Q: What can be learned from this pair of sequences?

The target, a DNA-binding protein from Parabacteroides: MTLENRMYSPLEVLDIAEQYAESKSKRLITETVRTTLRTIGVLKPTMNRSEAEREAGSRRKVANALRDGSLRCVKKGRNVIINRDDFESWLKENEFN

The starting design, an 88-residue minibinder: PNFTKKDIKFQQQIFIGLKQILFKYMVSKEGEKEFKKIDKNFKEFMKLAKAGKASENALDEFLKIIQDISALIIKSHAEYKALMKKLQ

Predicted starting complex, target first:
């Protein structure tokens, strides 16, 4: 299957754009994609813990970040509500060197 | 300035993915004509990038292409929703 024939879900497009964004200039492309998906309702402004774990690729990193407060959240009973902008800022700050 | 092969692959995947999103919502001839202009610009960009002949402003050119298709997606999505509401 060639690249031209592969089907991409909207979330796959964002994931590919995030992988592309290794520099400030390339990050503007990712931000454009993210804004588009938010505007058409694919990206919600908040996310739950499971969504954050999937997108971060690590349950442990998210659990530690919620525990030590480096990733802000609102707790509503047993539910955790994470602002997507906070999550994305946290991911950027925790990009491995 | 030359893009790596990895960059070129990501650029192509991003555009193809955005095109597929656009096609879910594209309902007008005007939108189709606008897409064809953007697609032509992308194909020209990709030809130069693959040949190692991208201009000094190539990353800005790619950003504009992504901005153009993104704007068309937003416009097409609004048109699609308006049409679906009328069919209620």
């Amino acid at each position: 299957m060639t690249l031209e024939n592969r089907m991409y879900s909207p979330l796959e497009v964002l994931d590919i754009a995030e992988q592309y964004a290794e520099s400030k200039s390339k990050r503007l492309i990712t931000e454009t994609v993210r804004t588009t998906l938010r505007t058409i309702g694919v990206l919600k402004p908040t996310m739950n813990r499971s969504e954050a774990e999937r997108e971060a690729g690590s349950r442990r990193k998210v659990a530690n970040a919620l525990r030590d407060g480096s990733l802000r959240c609102v707790k509503k009973g047993r539910n955790v509500i994470i602002n997507r902008d906070d999550f994305e800022s946290w991911l950027k700050e925790n990009e491995f060197n | 300035p030359n893009f790596t092969k990895k960059d070129i692959k990501f650029q192509q995947q991003i555009f193809i993915g955005l095109k597929q999103i656009l096609f879910k919502y594209m309902v007008s001839k005007e939108g189709e004509k606008e897409f064809k202009k953007i697609d032509k610009n992308f194909k020209e960009f990709m030809k130069l990038a693959k040949a190692g002949k991208a201009s000094e402003n190539a990353l800005d050119e790619f950003l504009k292409i992504i901005q153009d298709i993104s704007a068309l997606i937003i416009k097409s999505h609004a048109e699609y929703k308006a049409l679906m509401k009328k069919l209620q």

Where do they meet?

A: Binder helix 1 lies along a target surface running from L3 and Y8 to I16 and Y20. Helix 3 covers target L28, I29, T32, T36 and I40. All structures and binding effects here are computed, and none is measured.

Q: I need a candidate at least as good as the start. Do the binder substitutions M46I and L63F clear that bar?

A: Yes, they are predicted to match it, so the start stays. In helix 3, F63 keeps leucine's contacts with target L28 and I29 and adds K26, while binder D7 trades its salt bridge from target K26 to K24. Position 46, in helix 2, makes no lasting contact.

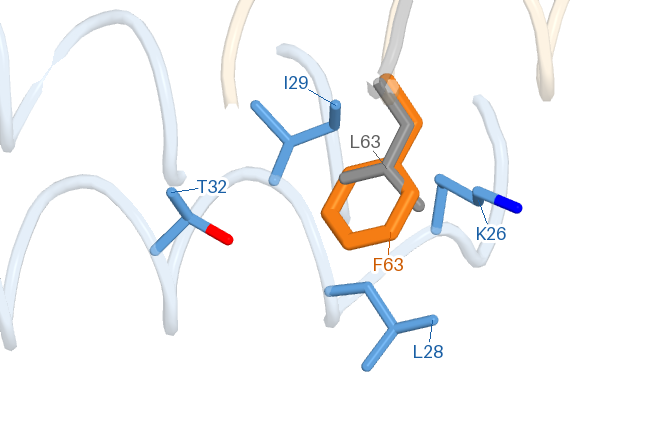
L63F beside target K26, L28, I29 and T32, with the old side chain gray, the new one orange and target residues blue. Dashes in these pictures mark polar contacts in a single prediction; the text goes by what most predictions agree on, which may be fewer bonds.

Q: Briefly: I16S with L63I, and binding?

A: Little predicted effect, and neither is kept. In helix 1, serine retains target Y8 but loses E4. I63 meets target L28 and I29 as leucine does, suggesting that this patch accepts different hydrophobic shapes.

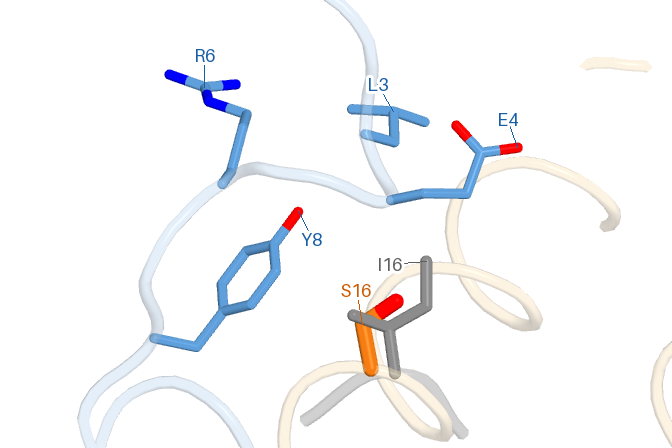
I16S near target L3, E4, R6 and Y8.

Q: Quick check on Q11E with S70G: gain, loss, or wash?

A: A predicted gain, and both carry forward. E11, in helix 1, preserves glutamine's packing and hydrogen bond with target Y20, and a carboxylate may accept that bond better. G70, in helix 3, gives up a hydrogen bond to target T36 and only grazes it, while binder L59 gains target I29. Neither substitution can be credited alone.

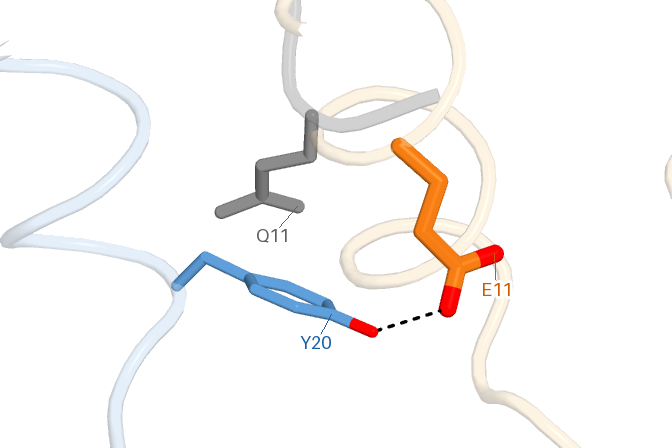
Q11E beside target Y20.

Q: Would you classify E11H with Y80R as affinity-enhancing, affinity-reducing, or neutral?

A: Affinity-reducing in the prediction, so E11 and Y80 stay. Histidine still hydrogen-bonds to target Y20, and position 80 stays clear of the target. However, binder D7 loses target Y20 and binder L59 loses target S25 and I29, hinting at a less snug fit.

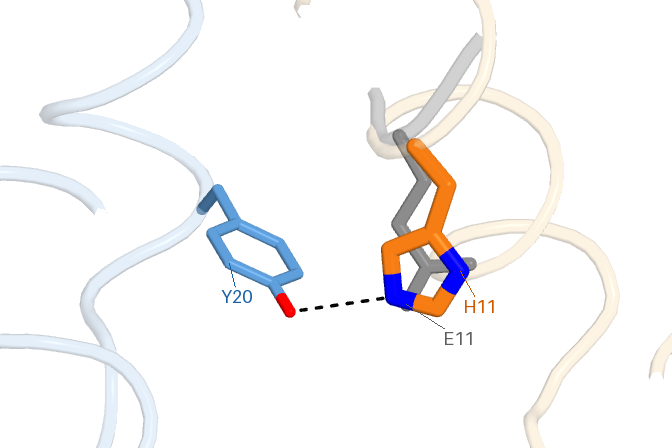
E11H beside target Y20.

Q: Is the candidate with Q13L and L18I predicted to bind more strongly?

A: No, it appears comparable and is set aside. Both sit in helix 1. L13 touches target L3, Y8 and I16 just as glutamine does, while I18 keeps target V13 but loses V33. Binder K24 picks up target R54 and E55 without evident benefit.

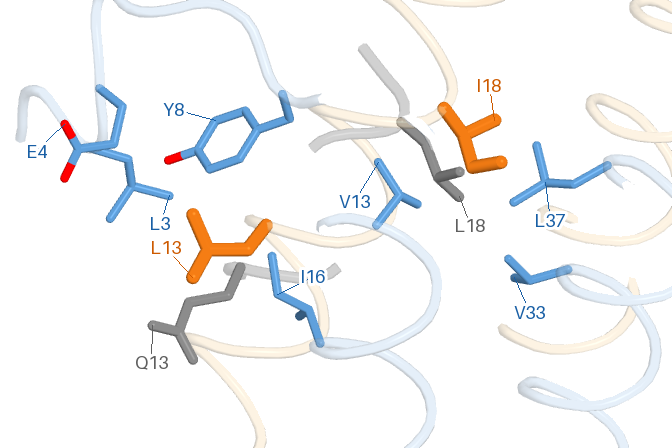
Q13L and L18I among target L3, E4, Y8, V13, I16, V33 and L37.

Q: Does F10N with Y25A at least equal the best design so far?

A: No, it is predicted to fall short. In helix 1, asparagine keeps the phenyl ring's contacts with target I16 and Y20 but loses Q19. Alanine removes tyrosine's faint touch on target I40 and V42. Both side chains shrink, but the contacts don't establish which matters.

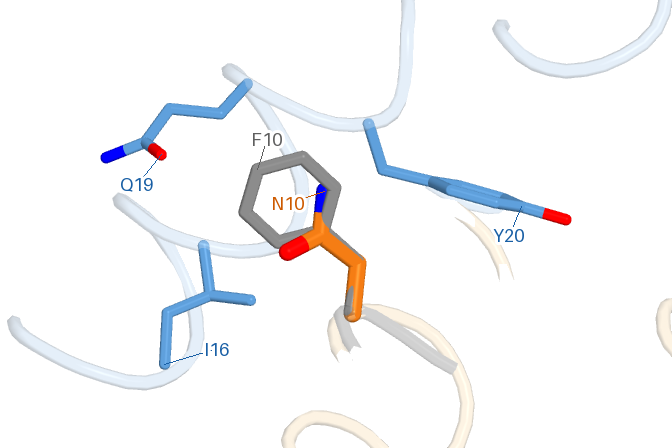
F10N near target I16, Q19 and Y20.

Q: In brief, what do Y80W and K81N do to binding?

A: They have essentially no predicted effect and are not adopted. These positions, late in helix 3, hold no steady contact with the target before or after, which probably explains their tolerance.

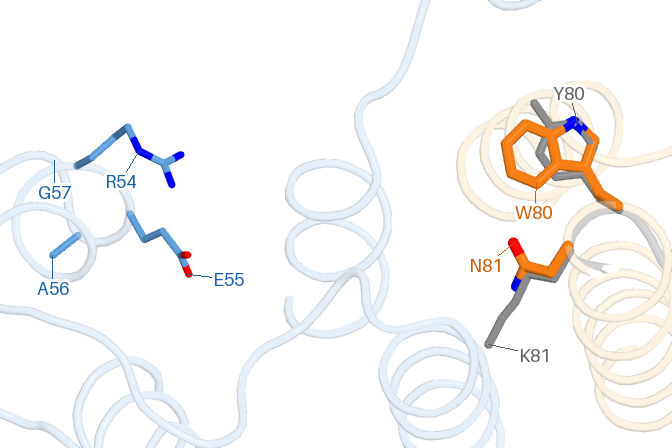
Y80W and K81N, shown with target R54, E55, A56 and G57.

Q: T4S with L63F: gain, loss, or wash?

A: A computed gain, and both join the best design so far. Loop position 4 stays off the target, and F63 meets the same target L28 and I29 as leucine. The ring may cover them more fully, but L63F was neutral alongside M46I, so the contacts leave the gain unexplained.

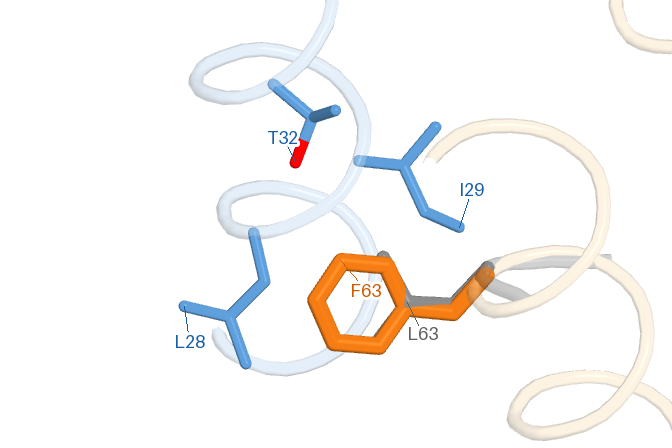
L63F beside target L28, I29 and T32.

Q: How would you classify L59M with G70S?

A: As predicted to reduce affinity, so it is dropped. In helix 3, M59 adds target Y20 to leucine's S25, K26 and I29, and S70 restores the hydrogen bond to target T36. Extra contacts need not help. Glycine may let the helix sit closer, though methionine could equally be responsible.

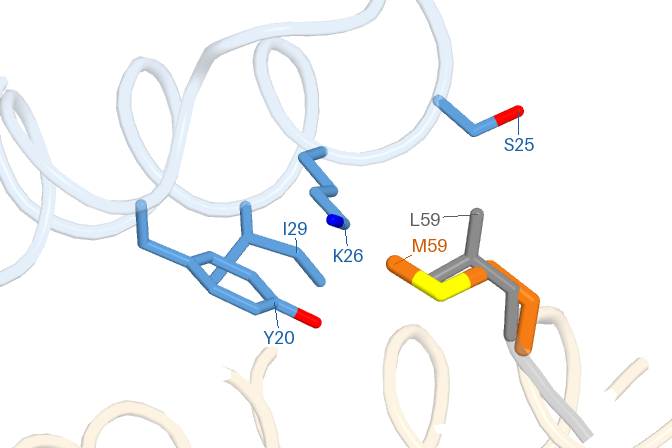
L59M among target Y20, S25, K26 and I29.

Q: Should Q12K with Q20S bind more strongly?

A: No, it appears weaker in the prediction. Binder Q20, in helix 1, hydrogen-bonds to the backbone of target R6 and Y8 and rests against M7. Serine, probably too short, merely brushes Y8. K12 also loses glutamine's contact with target L3, so both glutamines stay.

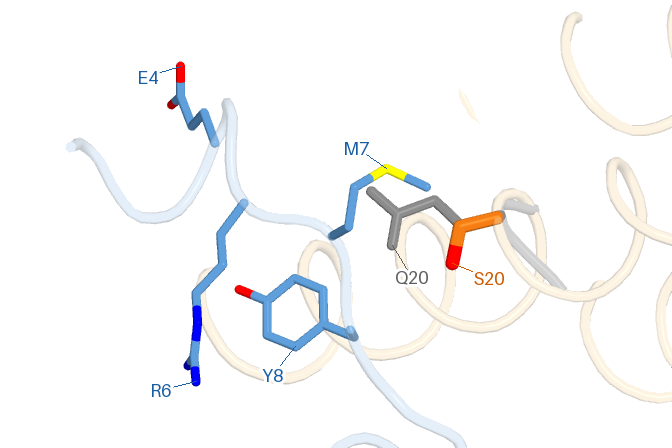
Q20S near target E4, R6, M7 and Y8.

Q: Does F10V with I14R hold its own against the best design so far?

A: No, it is predicted to fall far short. Binder I14, in helix 1, nestles against target I16, A17 and Y20. Arginine keeps only A17 and reaches toward V13 and V33, bringing a charge into hydrophobic surroundings, a likely penalty. V10 also loses target Q19.

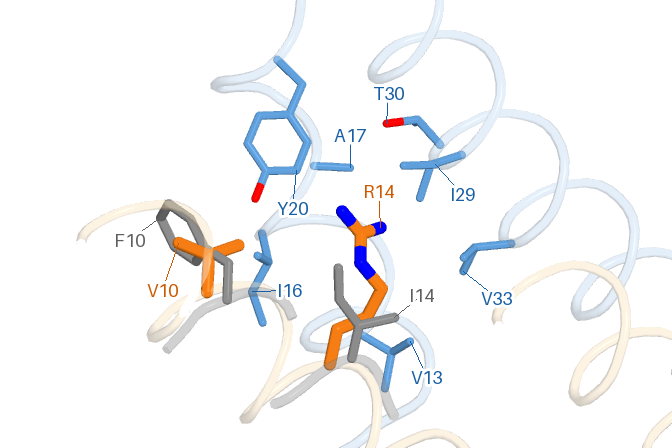
I14R and F10V among target V13, I16, A17, Y20, I29, T30 and V33.

Q: Briefly: K9F with F63D, and binding?

A: They impair it severely in the model. F9, in helix 1, touches target L3 as lysine does. D63 loses target L28 and puts a carboxylate against I29, where shedding water is probably costly. New polar contacts from binder Q13 and K19 don't rescue it.

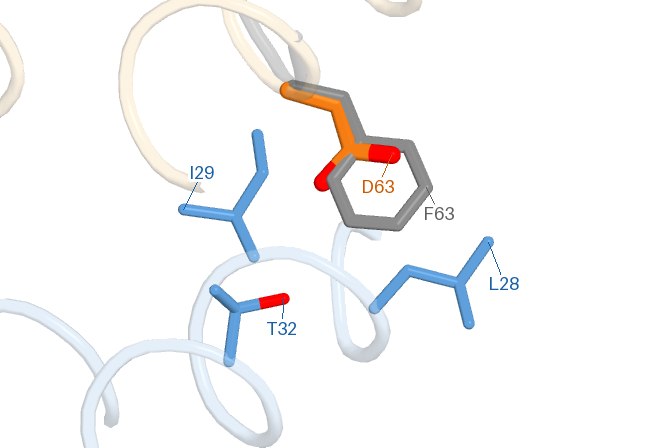
F63D near target L28, I29 and T32, with the old binder laid onto the new pose.

Q: Is F10Q with K81Q a gain, a loss, or a wash?

A: A predicted gain, and both are kept. Q10 holds target I16 and Y20 but loses Q19, and position 81 remains out of contact. Binder F3 and D7 now meet target K24, with D7 moving its salt bridge there from K26. That shift may help. Asparagine and valine at 10 touched the same residues in weaker candidates, so those contacts alone cannot explain it.

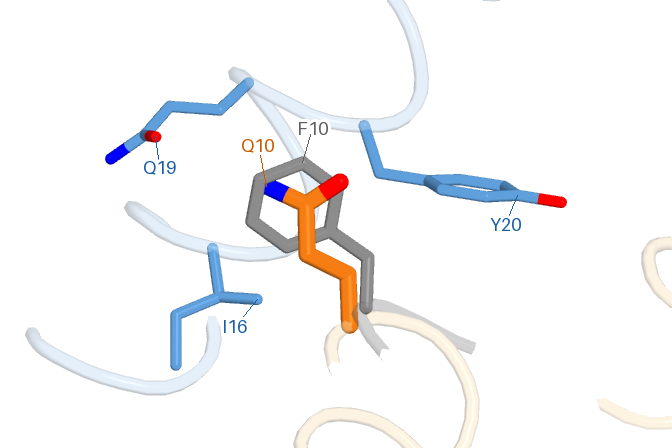
F10Q beside target I16, Q19 and Y20.

Q: Is Q13E with I14L affinity-enhancing, affinity-reducing, or neutral?

A: Strongly affinity-reducing, by prediction. E13 gains target L3, a salt bridge to R6 and a hydrogen bond to Y8. But L14 keeps only target A17, losing I16 and Y20. Leucine is as hydrophobic as isoleucine, so shape may be the problem, though glutamate could contribute.

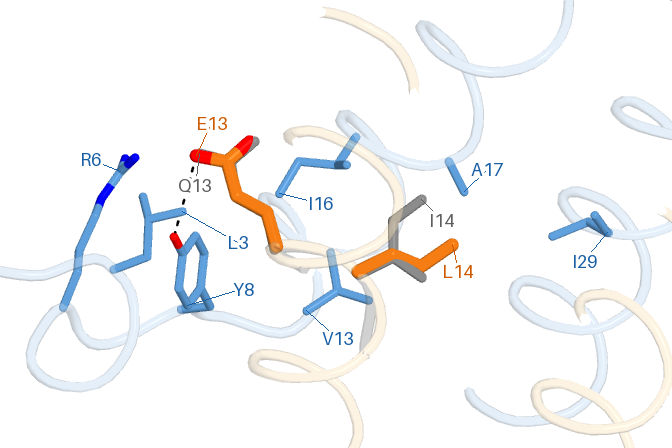
Q13E and I14L among target L3, R6, Y8, V13, I16, A17 and I29.

Q: Is Q10M with L59T expected to bind more strongly?

A: No, it is expected to bind far more weakly. M10 regains target Q19, but the shorter, polar T59 loses target Y20 while keeping K24 and K26. Binder F62 also loses target I29, suggesting that helix 3 sits less well.

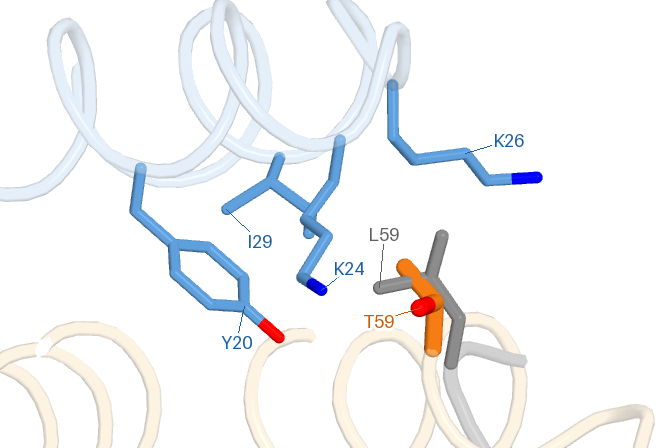
L59T near target Y20, K24, K26 and I29.

Q: Does I14V with F62I clear the bar set by the best design so far?

A: No, its predicted binding falls well below it. V14 keeps target I16 and A17, and I62, in helix 3, keeps target I29, but both lose Y20. The smaller side chains probably leave that ring poorly enclosed. Binder F3 and D7 also let go of target K24.

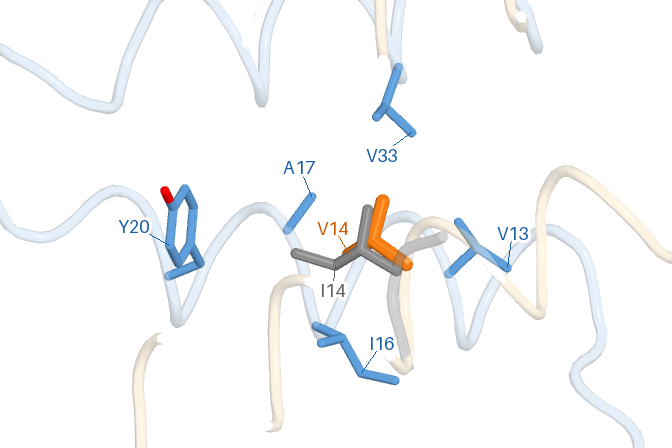
I14V among target V13, I16, A17, Y20 and V33.

Q: Which design comes out best overall?

A: The one carrying T4S, F10Q, Q11E, L63F, S70G and K81Q. It is predicted to bind far better than the start, with a confidently modelled interface.

Its sequence: PNFSKKDIKQEQQIFIGLKQILFKYMVSKEGEKEFKKIDKNFKEFMKLAKAGKASENALDEFFKIIQDIGALIIKSHAEYQALMKKLQ

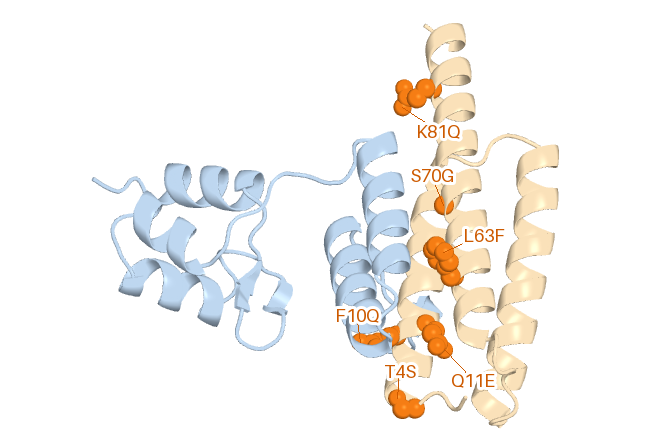
The whole final complex, with the target pale blue, the binder pale orange and side chains that differ from the start as orange spheres.

Q: What does this target want from a binder?

A: The predictions favor enclosing target Y20 with binder Q10, I14, L59 and F62, plus a hydrogen bond from E11. Isoleucine at 14 stands out: arginine, leucine and valine each lose Y20 in candidates predicted to be far weaker, though always with a second substitution.

They also favor a hydrophobic side chain at binder 63 over target L28 and I29, a glutamine at 20 to reach the target backbone, and possibly glycine at 70. Binder I73, I74 and H77 cover the target's T36 to I40 stretch but remain untested, while binder 80 and 81 look tolerant.

The predictions argue against charges at binder 14 or 63, shorter side chains at 14, 20, 59 or 62, and trading snug hydrophobic packing for extra polar contacts.